The starting design is an antibody Fv modelled against an XRE family transcriptional regulator from Hyphomicrobiales. Its light chain lies over a hydrophobic patch, and its heavy chain meets a more polar surface alongside.

Target sequence: MITAPQLRAARALLGIDQRRLAELSGLSVPTIQRMEASESIIRGNVDSLMKLIGALDLAGVELIAEGASSQTGGRGVRLKADFDPAKVLGGVDADAKIPVRSVA

Starting design: VH: QVQLVQSGAEVKKPGASVKVSCKASGYTSTLAASHWVRQAPGQGLEWMGYIEPYDGETSYHQNFKDRVTMTRDTSISTAYMELSRLRSDDTAVYYCARDDLDLGSENLIGIWGQGTTVTVSS VL: DIVMSQSPSSLSASVGDRVTITCKSSQSLYFEPMDFVYFAWYQQKPGKSPKLLIYWADRLHSGVPDRFSGSGSGTDFTLTISSLQPEDFATYYCQQFMSGHTFGQGTKLEIK

A model of the two together, with the target as the first chain:
Amino acid sequence: MITAPQLRAARALLGIDQRRLAELSGLSVPTIQRMEASESIIRGNVDSLMKLIGALDLAGVELIAEGASSQTGGRGVRLKADFDPAKVLGGVDADAKIPVRSVA
Amino acid sequence: QVQLVQSGAEVKKPGASVKVSCKASGYTSTLAASHWVRQAPGQGLEWMGYIEPYDGETSYHQNFKDRVTMTRDTSISTAYMELSRLRSDDTAVYYCARDDLDLGSENLIGIWGQGTTVTVSS
Amino acid sequence: DIVMSQSPSSLSASVGDRVTITCKSSQSLYFEPMDFVYFAWYQQKPGKSPKLLIYWADRLHSGVPDRFSGSGSGTDFTLTISSLQPEDFATYYCQQFMSGHTFGQGTKLEIK
Repeated sequence: MITAPQLRAARALLGIDQRRLAELSGLSVPTIQRMEASESIIRGNVDSLMKLIGALDLAGVELIAEGASSQTGGRGVRLKADFDPAKVLGGVDADAKIPVRSVA
Repeated sequence: QVQLVQSGAEVKKPGASVKVSCKASGYTSTLAASHWVRQAPGQGLEWMGYIEPYDGETSYHQNFKDRVTMTRDTSISTAYMELSRLRSDDTAVYYCARDDLDLGSENLIGIWGQGTTVTVSS
Repeated sequence: DIVMSQSPSSLSASVGDRVTITCKSSQSLYFEPMDFVYFAWYQQKPGKSPKLLIYWADRLHSGVPDRFSGSGSGTDFTLTISSLQPEDFATYYCQQFMSGHTFGQGTKLEIK
């Protein structure tokens, strides 16, 4: 299962925008936009999901399932289990706009 | 609310063509694919194909691919289906439909037009 | 094409009855990488357009009464109406949307 926050995080790890991910996956930009606008689990037809999964795999992204350990050991981030960020962020959490790389 | 409004009923002779329009009104995503589904009198639903609004890419069911043409005009939120070389067994109600993108999925048809009756008789 | 076979083709029942309609696909509609089931149920009343009832095999569409439920995850799918109401008189269609789109032939539900 892939969530919209995971997909946005994958783009951030790769340092790419939605247009570039669309090019790499062979999907349209609107398709990527709809996937990332999902509340949680991304949705799509079988062909689109296979293209996305394949593109992320070829780009070297490991998607880590809830409760699973990383098998490749690369540098990444994940939310702590049983943690509610809303208590710290005042009720506004992972809905923040995807950061655009500006200088780094 | 999104509504799909189709063009009016048509009476055609065998060998003619028919072009049905489907206009989206209200709030809509211009990015939702448009599907066409027909229903002959007393019969079930038959999916004919779809058109992607952003690039006009089409996918037609094998039974129709040599007679159907689907187009769209995104500036007026309208999709079109043209069926050529009509036969009497093409008499049916023709529905346009759209993916329900509020459910977050492509190819999940959730929004239907009112239907257009096409009668093919000599 | 993925063939969709509904059973029965027609059914007569009384208000308050529990009704079950089945649909079988010629191949699995389960997409393991996402745990999705590409299956839906539609209701069509006489002279009206089809209406989405259930998607992803078991998810009720907005505004659908909770007396409707769906199940299935592979090739065998079931629509259940737990207590039939007069407004449930309709024809019901199953649909696969995993590879193209295919509808079942329909089940006409008549209320005695």

Numbering runs sequentially along each chain. In CDR-L1, light-chain M34 sits among target M1, I2, I42 and L49, while light-chain F31 covers the target helix at V46, L49 and M50. In CDR-H3, heavy-chain E106 forms a salt bridge with target R34. Nothing here is measured in a lab: the structures and the effect of each change are computed predictions. Each design is built on the best so far, the incumbent, and compared with it.

The first design combines heavy-chain S105D and light-chain M34S. Its predicted affinity is far lower than the incumbent's. Heavy-chain S105 only grazes the target, whereas light-chain M34 makes hydrophobic contacts that a small, polar serine is unlikely to replace. The variant has no reliable pose to confirm that reading.

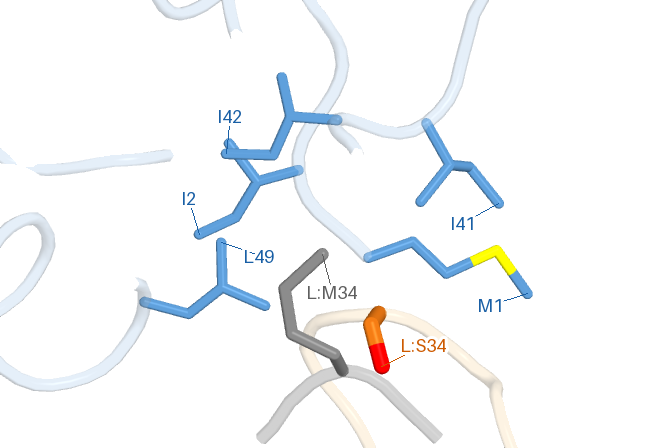
Light-chain M34S beside target M1, I2, I42 and L49, with the old side chain gray, the new one orange and target residues blue. Dashes in these pictures mark polar contacts in a single prediction; a bond that most other predictions lack is treated as absent in the text.

Modelled binding with heavy-chain E106Q and N107L plus light-chain M34I trails that of the incumbent. Neutral glutamine cannot keep the salt bridge to target R34, and isoleucine reshapes a hydrophobic contact. The pose is uncertain, and the effects cannot be separated.

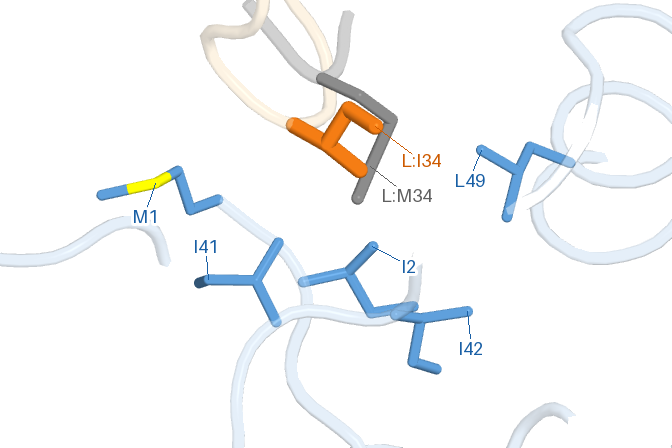
Light-chain M34I with target M1, I2, I42 and L49.

Per the model, light-chain F36Q with Y38S probably impairs recognition severely. The original rings lie against target I41, R43, N45, V46 and L49, and the tyrosine hydrogen-bonds to the backbone of target G44. Smaller polar residues presumably give up much of this, though no dependable pose emerges.

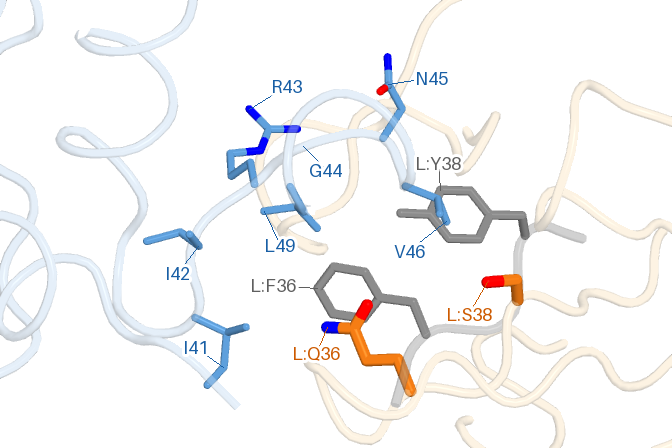
Light-chain F36Q and Y38S with target I41 through V46 and L49.

With heavy-chain E52F and Y54D, the predicted association improves greatly, and this design becomes the incumbent. Neither old residue engages the target much. Now the phenylalanine rests against target R34 and the aspartate forms a salt bridge with it. The pose shifts, so heavy-chain D55 and E57 also pair with that arginine, while light-chain F36 loses some packing and light-chain Y38 its hydrogen bond. Arginine's flat, positive group suits both an aromatic face and nearby carboxylates.

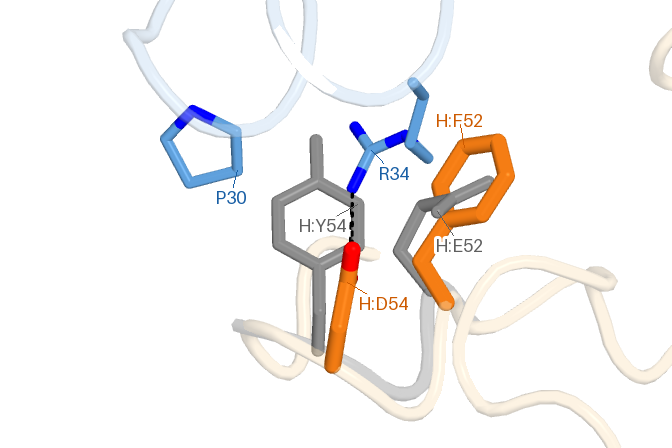
Heavy-chain E52F and Y54D with target P30 and R34, the old binder laid onto the new pose.

Next comes light-chain M98F; binding rises, per the model, and the change is carried forward. Both side chains contact target V46. The broader, more rigid ring may simply cover the valine better.

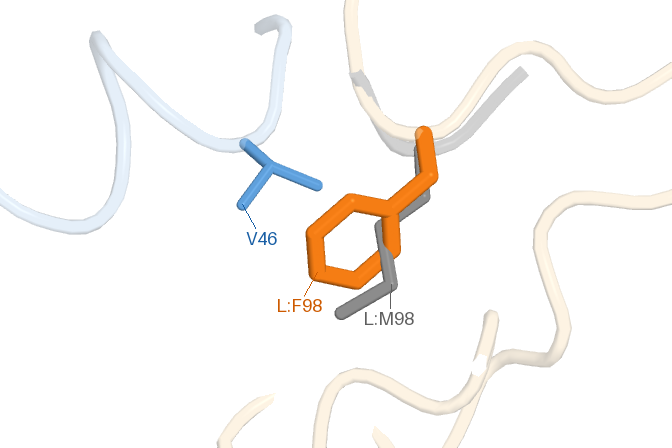
Light-chain M98F with target V46.

For heavy-chain P53L with light-chain M34L, computed affinity is far lower than the incumbent's. Heavy-chain position 53 has no lasting target contact either way. The light-chain leucine touches target I42 but loses M1, and light-chain P33 loses its backbone hydrogen bond to that same residue. This suggests a loosened hold on the target's N-terminus.

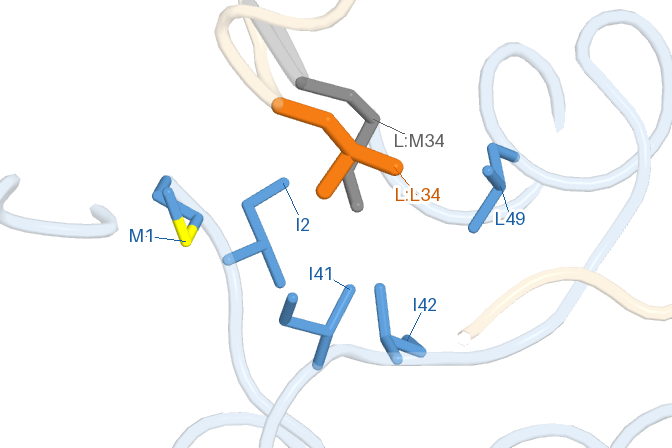
Light-chain M34L with target M1, I2, I42 and L49.

Predicted binding with heavy-chain L31D plus light-chain F31V and M34D falls far behind the incumbent's. Aspartates replace residues that lie against target R34 and the hydrophobic patch, and valine offers the target helix less surface than phenylalanine. Burying a charge in that patch is probably costly, but the model cannot place this variant with confidence.

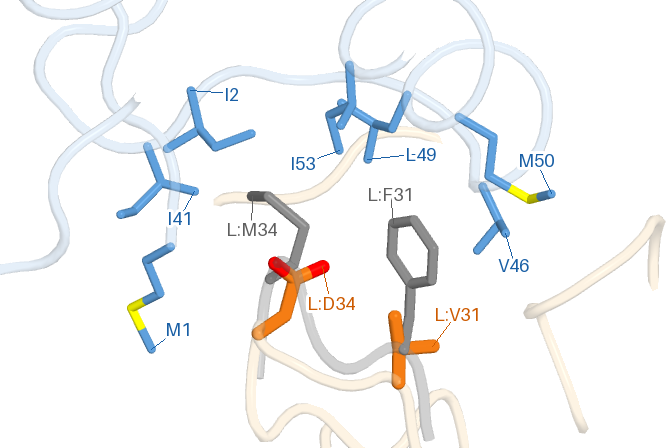
Light-chain M34D and F31V, laid onto the earlier design's pose, with target M1, I2, V46, L49 and M50.

Per the model, heavy-chain G104E with light-chain F36L and V37N probably enhances recognition, and all three pass into the incumbent. The glutamate merely skims the target loop around S38 to R43. The leucine keeps target M1 but gives up I41, and light-chain position 37 makes no steady contact. Nearby, light-chain M34 regains target I42, which may help, although no single change can be credited.

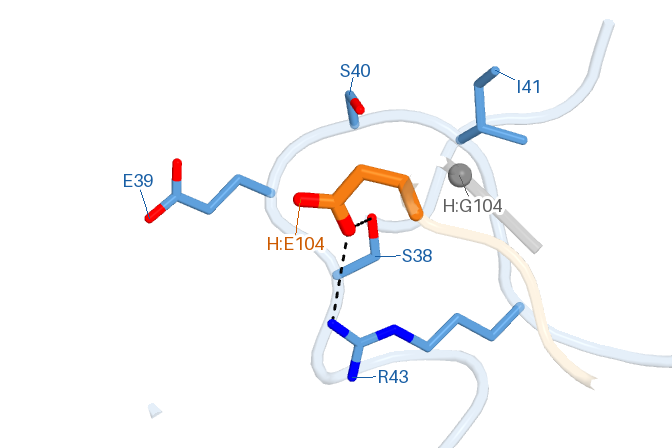
Heavy-chain G104E with target S38, E39, S40, I41 and R43.

With heavy-chain L31F and E104G plus light-chain F31M, the modelled association seems to hold, and the incumbent stays. Methionine covers target V46, L49 and M50 as the ring did, suggesting some latitude in hydrophobic shape there. The new heavy-chain phenylalanine settles against target Q33, R34 and A37, yet the set brings no net gain.

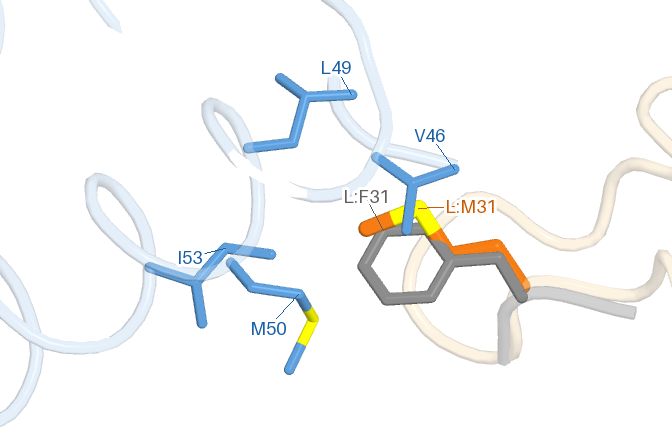
Light-chain F31M with target V46, L49, M50 and I53.

The next design pairs heavy-chain D54E with light-chain P33Y; binding drops, per the model. Tyrosine preserves proline's backbone hydrogen bond to target M1 and its contact with target I53. Glutamate, despite carrying the same charge as aspartate, loses the salt bridge to target R34, so its extra length is the likelier cause.

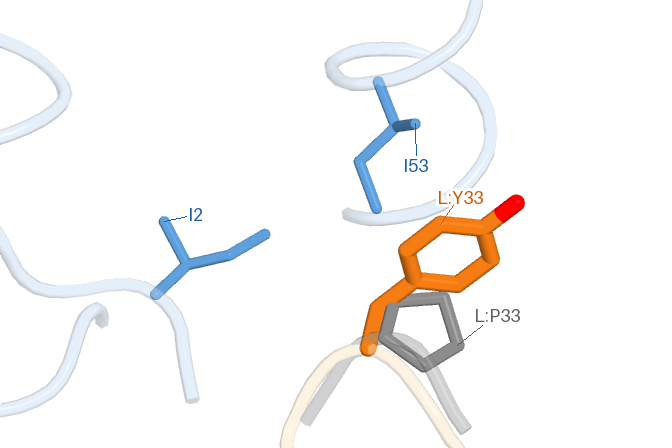
Light-chain P33Y with target I2 and I53.

For heavy-chain E104G alone, predicted affinity is about the same as the incumbent's, and the glutamate is retained. Either residue only brushes the target loop. The earlier gain therefore probably owes more to light-chain F36L, V37N or both.

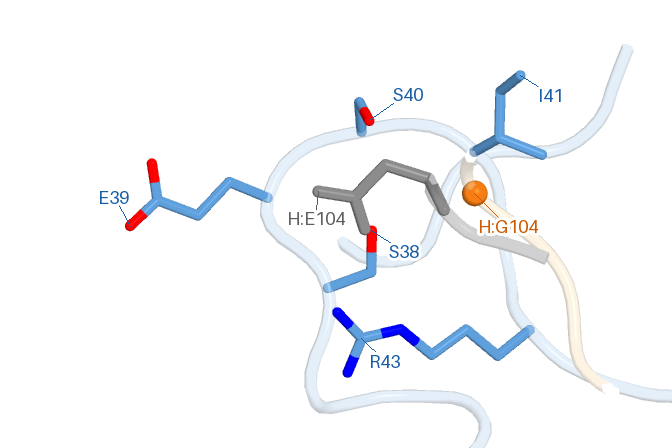
Heavy-chain E104G with target S38, E39, S40, I41 and R43.

Computed binding by the light-chain M34I variant trails the incumbent's by a wide margin. Isoleucine loses target L49 and keeps only glancing contact with M1, I2 and I42. The backbone hydrogen bond from light-chain P33 moves from target M1 to I2. A side chain branched near the backbone apparently cannot reach in as methionine does.

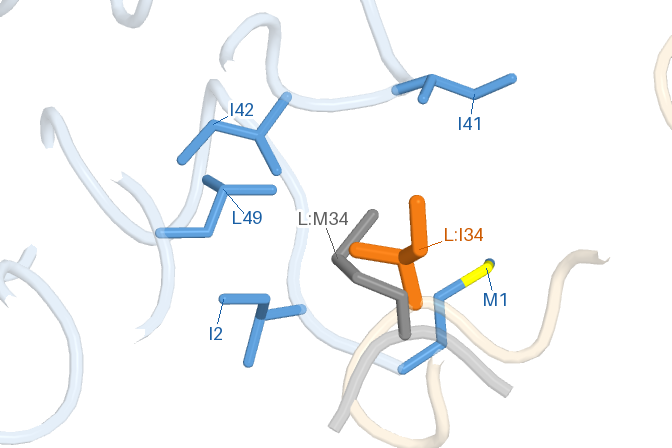
Light-chain M34I with target M1, I2, I42 and L49.

Per the model, light-chain M34L on its own probably impairs recognition severely. Leucine keeps target I2 and L49 but loses M1 and I42, and the same backbone hydrogen bond slips to target I2. Similar size and hydrophobicity seem insufficient here, and this change could explain the earlier loss alongside heavy-chain P53L.

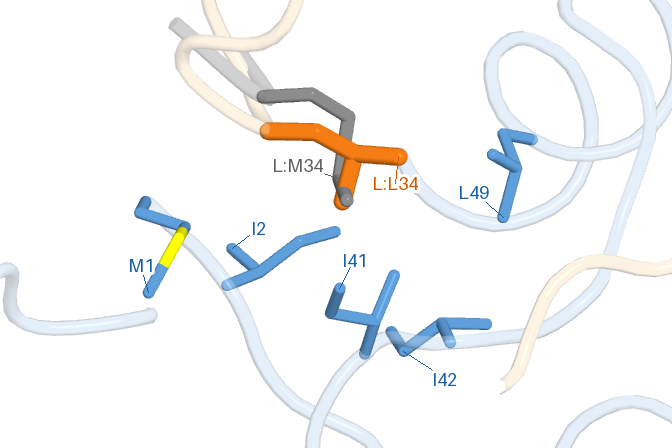
Light-chain M34L with target M1, I2, I42 and L49.

With heavy-chain D54W and light-chain M34Y, the predicted association deteriorates sharply. Tryptophan lies against target P30 and R34 but cannot form the salt bridge. Tyrosine retains much of the hydrophobic contact and adds a hydrogen bond to the backbone of target I42. The lost charge, the added bulk or both may be responsible.

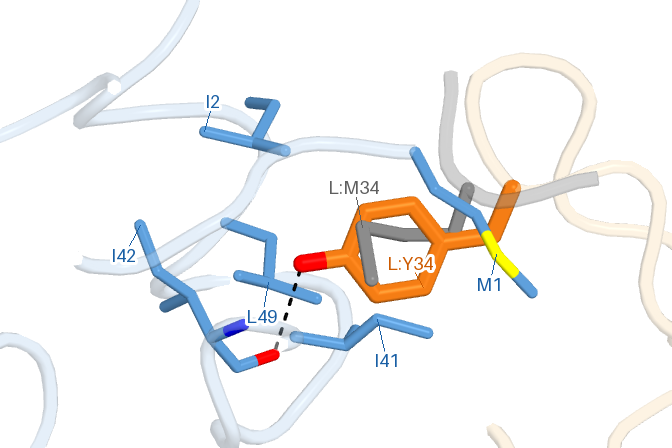
Light-chain M34Y with target M1, I2, I41, I42 and L49.

Next comes heavy-chain F52E; binding drops steeply, per the model. Glutamate trades the ring's packing for a salt bridge with target R34, while heavy-chain D55 loses its own. With acids already around this arginine, an aromatic face appears to be worth much more than another carboxylate.

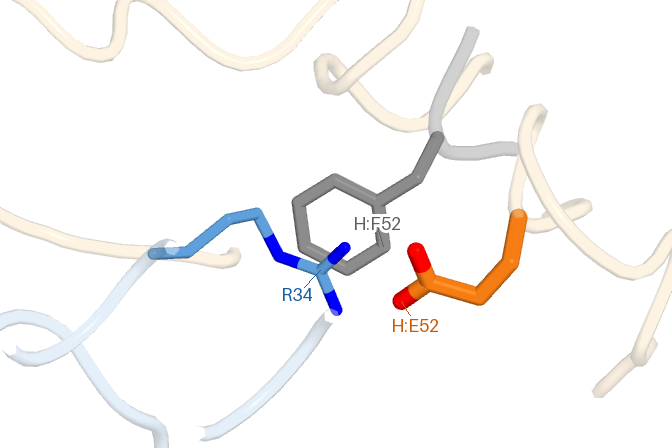
Heavy-chain F52E with target R34.

For heavy-chain L31F with light-chain M34H, expected affinity is far lower than the incumbent's. Histidine hydrogen-bonds to the backbone of target I2 and I42 but leaves M1 and L49. The phenylalanine makes the same contacts as in an earlier, tolerated design, so suspicion falls on histidine, whose polar bonds seem a poor exchange for hydrophobic fit.

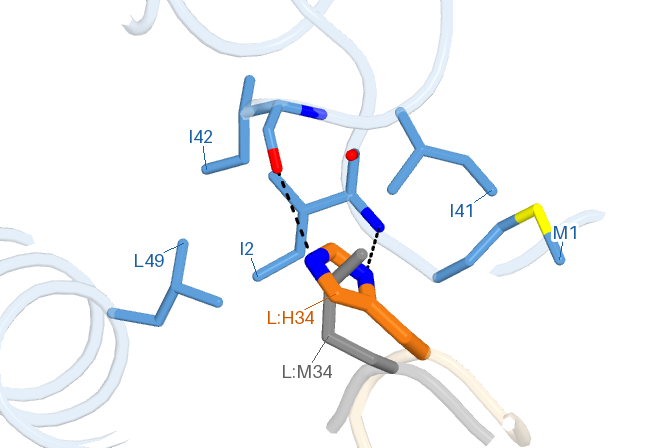
Light-chain M34H with target M1, I2, I41, I42 and L49.

Modelled binding with heavy-chain A33G and E104G plus light-chain M34I falls far short of the incumbent's. Isoleucine retains only target L49, and that change is already costly alone. Heavy-chain D55 and E57 also lose their salt bridges to target R34. Heavy-chain position 33 has no steady contact, so any effect from it is presumably indirect.

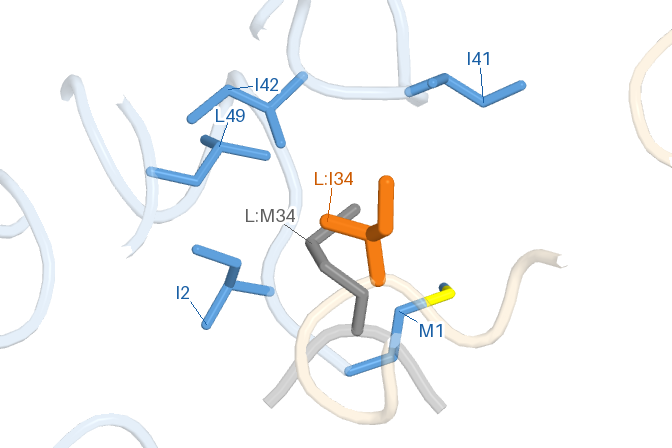
Light-chain M34I with target M1, I2, I42 and L49.

The best design overall carries heavy-chain E52F, Y54D and G104E with light-chain F36L, V37N and M98F. Its interface is modelled with confidence, and it is predicted to bind far better than the start.

Final design: VH: QVQLVQSGAEVKKPGASVKVSCKASGYTSTLAASHWVRQAPGQGLEWMGYIFPDDGETSYHQNFKDRVTMTRDTSISTAYMELSRLRSDDTAVYYCARDDLDLESENLIGIWGQGTTVTVSS VL: DIVMSQSPSSLSASVGDRVTITCKSSQSLYFEPMDLNYFAWYQQKPGKSPKLLIYWADRLHSGVPDRFSGSGSGTDFTLTISSLQPEDFATYYCQQFFSGHTFGQGTKLEIK

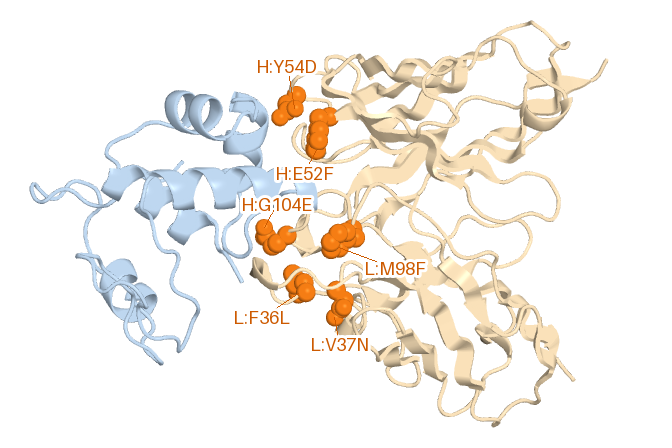
The whole final complex, with the target pale blue, the binder pale orange and side chains that differ from the start as orange spheres.

The predictions favor a binder that holds this target in two regions. Around target R34, they favor an aromatic ring at heavy-chain 52 and a short acid at heavy-chain 54, supported by heavy-chain D55, E57 and E106. On the hydrophobic patch, they favor flexible, unbranched methionine at light-chain 34, with the backbone of light-chain P33 bonded to target M1. Phenylalanine at light-chain 98 suits target V46, and light-chain 31 appears to accept phenylalanine or methionine against the same helix. Light-chain L36 and N37 are favored as a pair, while heavy-chain 104 takes glutamate or glycine about equally.

The predictions argue against replacing light-chain M34, even with leucine or isoleucine, and against exchanging the ring at heavy-chain 52 for another acid. On the less direct evidence of combined changes, they also discourage enlarging heavy-chain D54, neutralizing heavy-chain E106, or placing smaller polar residues at both light-chain 36 and 38.